User: The target is the cupin type-2 domain of the uncharacterized protein SCO3923 from Streptomyces coelicolor.

Target sequence: LYALDAGTTDSQKPHAQDEVYFVVSGRAAITVGMETTQVARGSVVYVPAGVAHKFHHISEDLRVLVVF

Starting minibinder: GYFEVNMYDPEAMEILREFAKNRRAQRKIIRALERALRKVKRELRRAQKRFSEDDEAMREYIEIYKNAIEALSWIIKNLKKLQ

Expert: All structures and binding changes here are computed predictions, not measurements.

User: What does E4->S + N6->F + Y65->N + A68->W do to the binder?

Expert: Predicted binding is far weaker, so the start remains the parent sequence. Originally, binder E4 and N6 hydrogen bond to target S43, and N6 also to the backbone of target R41. Binder Y65 lies against target L65, and A68 against target F22. The mutant cannot be placed reliably. Lost hydrogen bonds and crowding by tryptophan are plausible causes, but they cannot be separated.

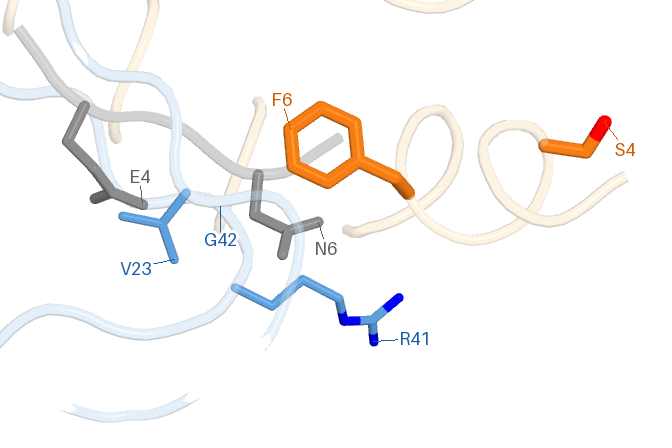
N6->F and E4->S near target V23, R41 and G42, with the old binder laid onto the new pose, old side chains gray, new ones orange and target residues blue. Throughout, dashed lines are the polar contacts of just the one model drawn; only those that persist from model to model count as bonds in the text.

User: What about V5->Y + N6->S + I64->K + A71->F?

Expert: This mutant ranks far lower and is dropped. In the parent sequence, V5 pairs its backbone with target V44, N6 bonds to target R41 and S43, and I64 and A71 meet target V24 and F22, respectively. No trustworthy pose emerges for the mutant. A charge and two large rings may fit poorly against this mostly nonpolar sheet.

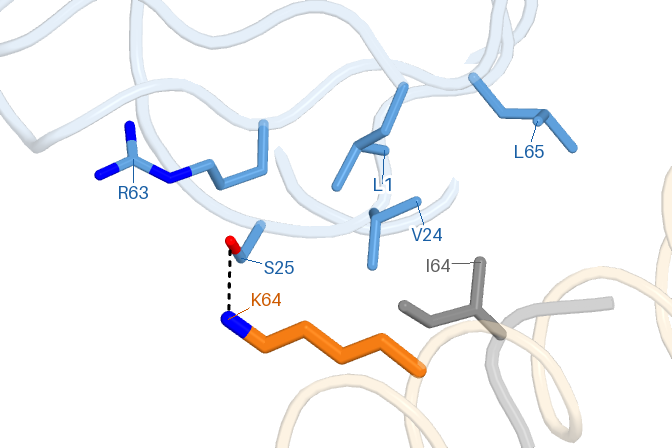
I64->K near target L1, V24, S25, R63 and L65.

User: And F3->L + K28->R?

Expert: The pair is predicted to be neutral and is not kept. Binder L3 retains the backbone hydrogen bond to target Y46 but loses the packing that phenylalanine supplies. Binder K28 grazes the same tyrosine, whereas R28 finds no stable partner.

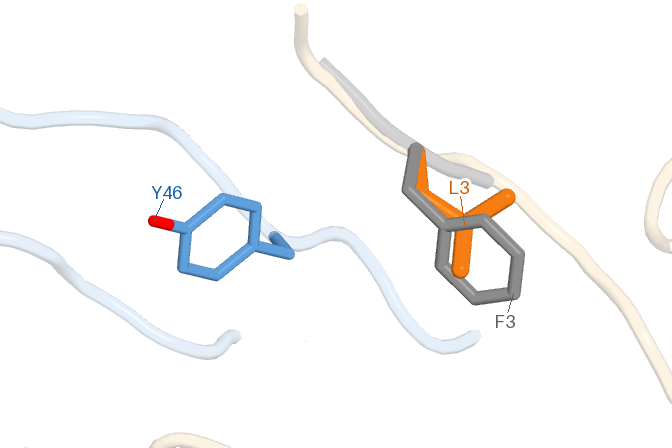
F3->L beside target Y46.

User: How does F3->L + E11->R + E43->R + I75->T fare?

Expert: It is predicted to improve binding slightly and becomes the parent sequence. Binder L3 again keeps just its backbone bond to target Y46, and position 11 stays out of contact. Binder R43, unlike the glutamate, brushes target L65, V66 and V67, while T75 has less contact with target V44 than isoleucine does. These changes do not clearly explain the gain.

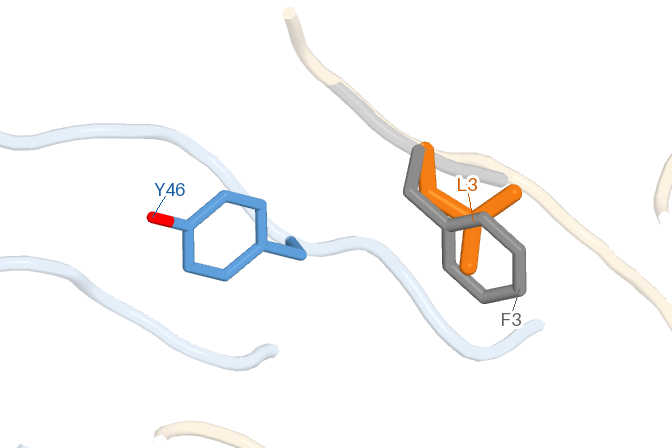
F3->L next to target Y46.

User: What happens with I29->A + A71->S?

Expert: Predicted binding is stronger, and both substitutions carry forward. Binder position 29 still rests on target Y46, and position 71 on target F22. In addition, binder L3 now packs against target Y46, and A32 against target D18. A smaller residue at 29 may let its helix settle closer, though neither substitution is tested alone.

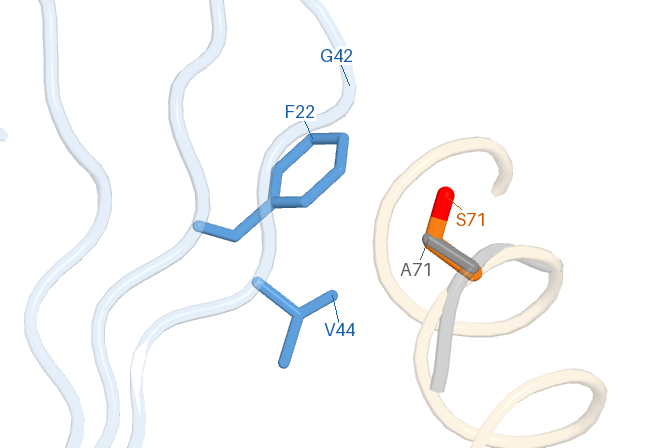
A71->S with target F22, G42 and V44.

User: What about Y2->M + R27->K?

Expert: Predicted binding is about the same, so the parent sequence stays. Binder M2 keeps the tyrosine's contacts with target V32 and E35, and adds target T37, V45 and a backbone hydrogen bond with E35. Position 27 remains off the interface. Losses elsewhere, including the bond from binder N6 to target S43, may offset the additions.

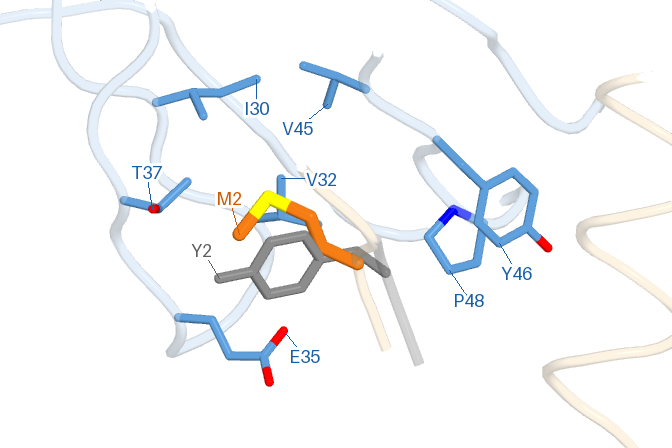
Y2->M among target V32, E35, T37 and V45.

User: And E4->V + K28->R?

Expert: This mutant is expected to be a stronger binder and becomes the parent sequence. Binder V4 gives up the glutamate's hydrogen bond to target S43 and contact with V39, but still lies on target T37 and V45. Valine favors strands and plausibly suits those branched neighbors. Binder R28 forms a salt bridge with target D18, where lysine only skims target Y46. That bridge is absent from the earlier, neutral mutant containing R28, so it seems to depend on the surrounding sequence.

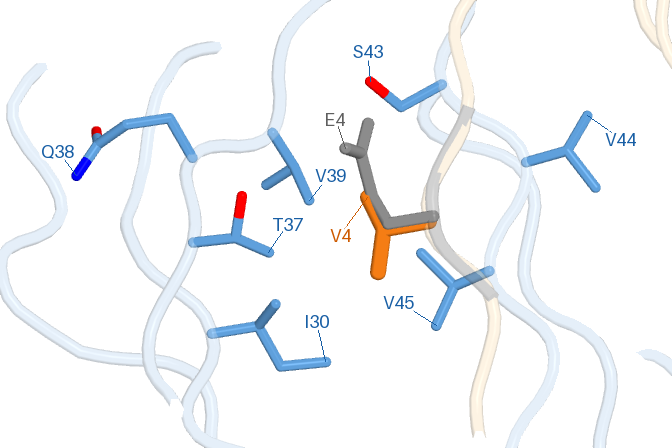
E4->V facing target T37, V39, S43 and V45.

User: What does D54->G do alone?

Expert: It ranks slightly higher and is kept. Neither residue at this binder loop position makes lasting contact with the target, so contacts do not explain the result. Glycine might ease the turn between the second and third helices.

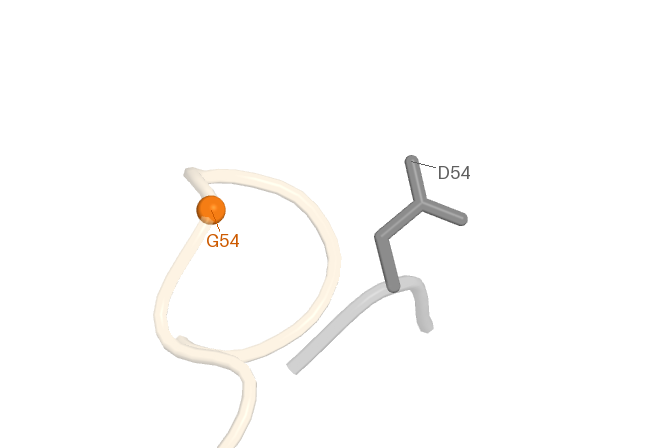
D54->G with the old binder laid onto the new pose and no target residue close enough to draw.

User: How about Y2->L + A36->F?

Expert: The mutant ranks about level with the parent sequence, which stays. Binder L2 keeps target V32 and E35 and adds T37. Binder F36 extends the alanine's contacts with target V20 and V67 to L65 and V66, while binder N6 loses its bond to target S43. There appears to be room for a ring at 36, without a net predicted benefit.

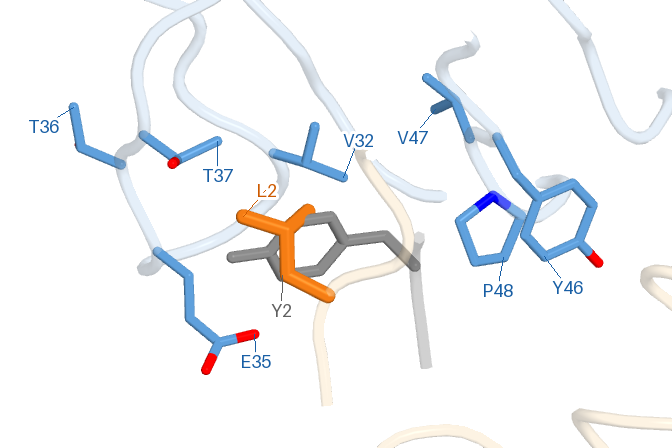
Y2->L near target V32, E35 and T37.

User: What about G1->S + R43->L + S52->N + S71->A?

Expert: Together they are predicted to be neutral, and none is retained. Binder L43 exchanges the arginine's glancing contacts for packing against target L1. Binder position 1 still skims target Y46 and P48, position 52 stays clear, and alanine at 71 meets target F22 as serine does.

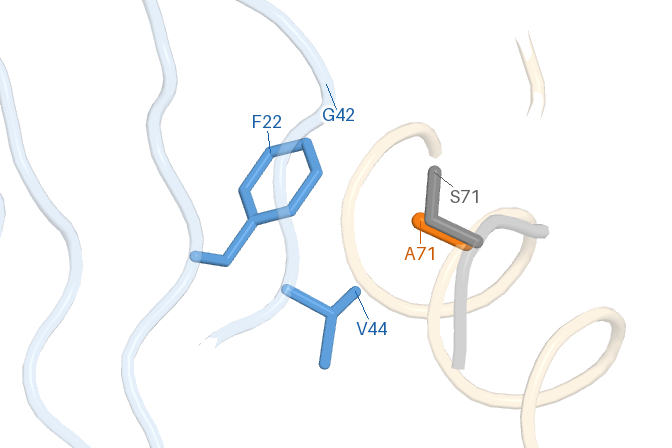
S71->A beside target F22, G42 and V44.

User: And Y2->F + R24->K + R43->A + S71->A?

Expert: This set is predicted to impair binding and is discarded. Binder F2 still touches target V32 and E35 but, lacking the hydroxyl, loses the hydrogen bond to E35. Binder A43 loses the light contact with target L65 through V67. Position 24 remains out of contact, and A71 keeps target F22. The losses at 2 and 43 may contribute, but neither is isolated.

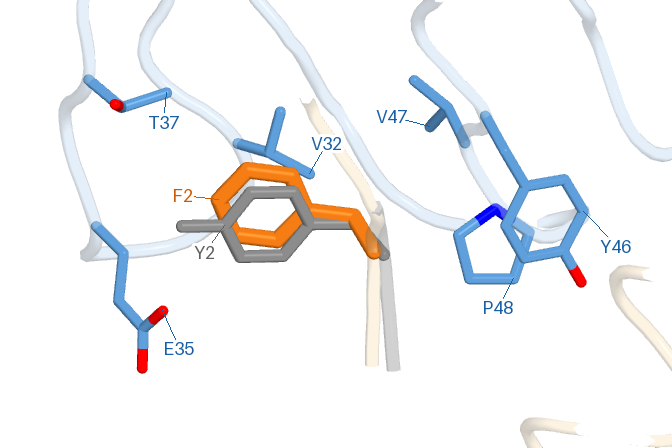
Y2->F with target V32, E35 and T37.

User: What comes of Y2->I + N67->E?

Expert: Predicted binding hardly changes, and the parent sequence stands. Binder I2 holds target V32 but loses E35 entirely. Binder E67 keeps the asparagine's contact with target F22 and adds a salt bridge to target R41. Either the two effects cancel or neither matters much.

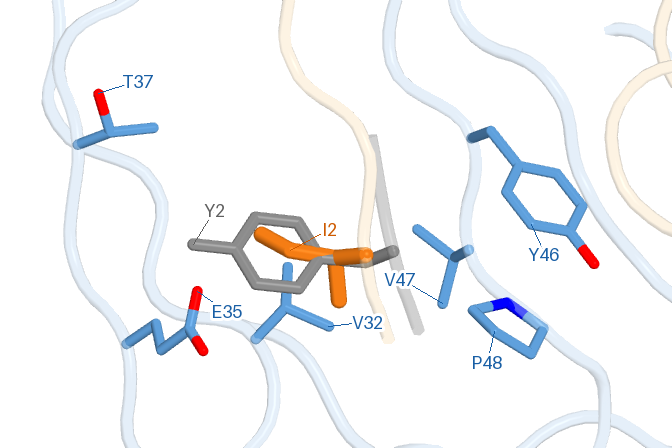
Y2->I near target V32, E35 and T37.

User: How does A29->V + T75->I compare?

Expert: It ranks about the same and is not adopted. Binder V29 sits on target Y46 as alanine does. Binder I75 regains packing with target V44, but binder L72 loses it, and binder F19 and A32 lose target Y46 and D18, respectively. The larger side chains seem to trade one set of contacts for another.

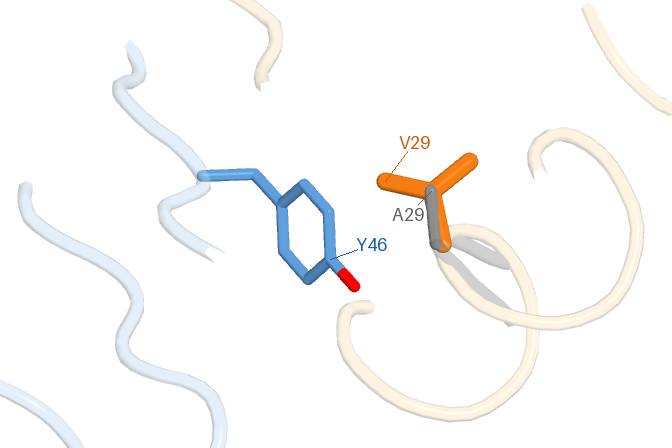
A29->V against target Y46.

User: What about Y61->T?

Expert: The substitution is predicted to be neutral, so Y61 stays. Threonine loses the tyrosine's contact with target L1, and the salt bridge from binder E60 to target R63 also disappears. Both interactions therefore look dispensable.

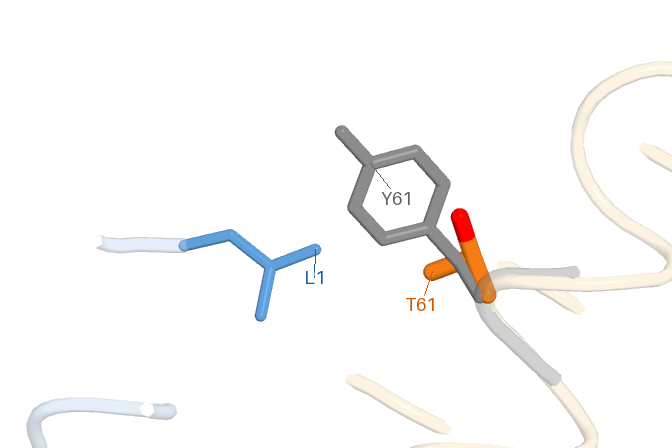
Y61->T near target L1.

User: And L3->F + N67->E?

Expert: Predicted binding is essentially unchanged, and neither carries forward. Like leucine, binder F3 both packs with target Y46 and bonds to its backbone. Binder E67 again bridges to target R41, while contacts such as the bond from binder N6 to target S43 drop out. Neither mutant with this bridge shows a net gain.

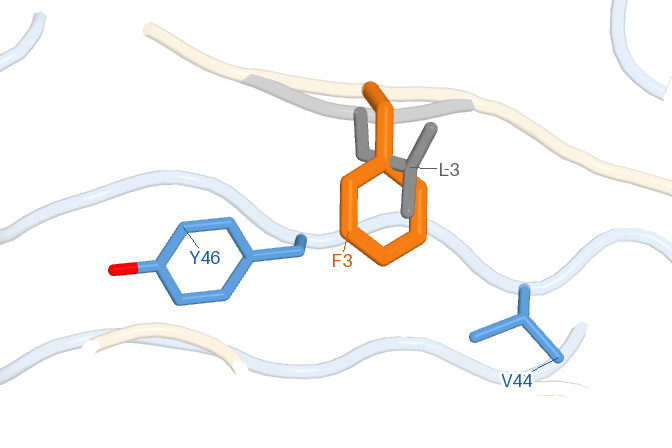
L3->F beside target V44 and Y46.

User: What does G1->S + S71->A do?

Expert: It ranks alongside the parent sequence, which is retained. Binder position 1 still brushes target Y46 and P48, and position 71 still meets target F22. The serine hydroxyl at 71 seems unnecessary, which hints, without proving it, that I29->A matters more in the earlier pair.

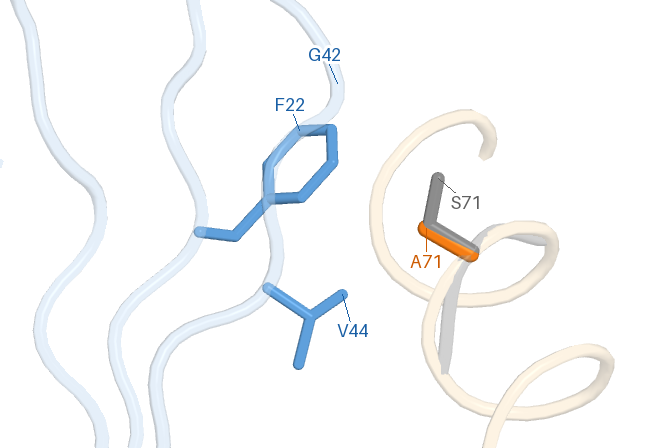
S71->A near target F22, G42 and V44.

User: How about N6->T + A68->I?

Expert: The pair is predicted to be deleterious and is left out. Binder T6 keeps target G42 and S43 but loses the asparagine's hydrogen bond to the backbone of target R41. Binder I68 reaches target L65 as well as F22, yet binder K39 and A32 lose target F68 and D18, respectively. Threonine may be too short for the bond, or isoleucine may shift the helices.

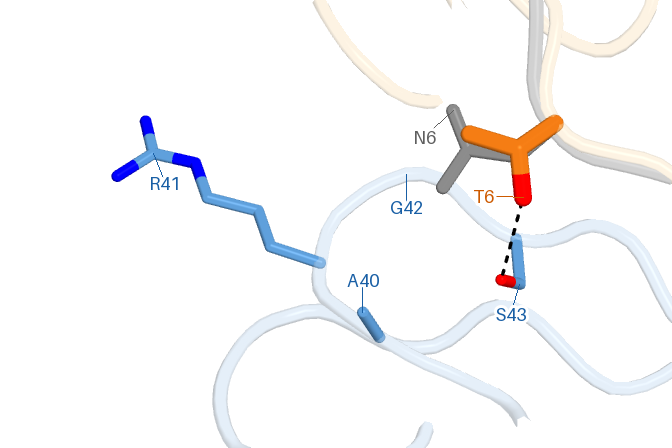
N6->T beside target A40, R41, G42 and S43.

User: Which design ranks highest overall?

Expert: It is the parent sequence established by D54->G, with far stronger predicted binding than the start. It carries F3->L + E4->V + E11->R + K28->R + I29->A + E43->R + D54->G + A71->S + I75->T.

Final sequence: GYLVVNMYDPRAMEILREFAKNRRAQRRAIRALERALRKVKRRLRRAQKRFSEGDEAMREYIEIYKNAIESLSWTIKNLKKLQ

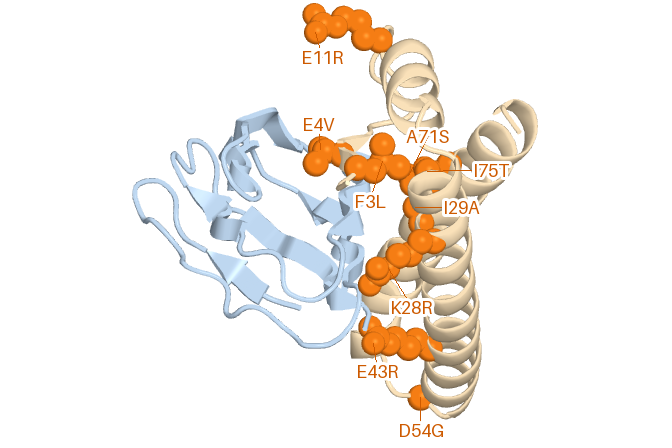
The whole final complex, with the target pale blue, the binder pale orange and side chains that differ from the start as orange spheres.

User: What does this target want from a binder?

Expert: The predictions favor a short strand that pairs with the target's sheet, backed by helices covering its nonpolar face. Binder positions 3 and 5 make backbone hydrogen bonds to target Y46 and V44. Leucine or phenylalanine serves at 3, and asparagine at 6 reaches both target R41 and S43. Valine at 4, over target T37 and V45, is favored together with arginine at 28, opposite target D18. Position 2 accepts tyrosine, methionine, leucine or isoleucine against target V32 in the combinations tried.

On the helices, the favored design has small residues against the target's rings: alanine at 29 and 32 on target Y46, and alanine at 68 with serine or alanine at 71 on target F22. Around them, binder L33, A36, I64, Y65 and L72 supply nonpolar cover for target V20, V67, V24, L65 and V44.

The predictions argue against replacing binder N6 while enlarging 68 or 71. Every such mutant ranks lower, although the individual effects remain unresolved. Extra contacts alone are a poor guide, since mutants with a ring at 36 or a salt bridge from 67 rank no higher.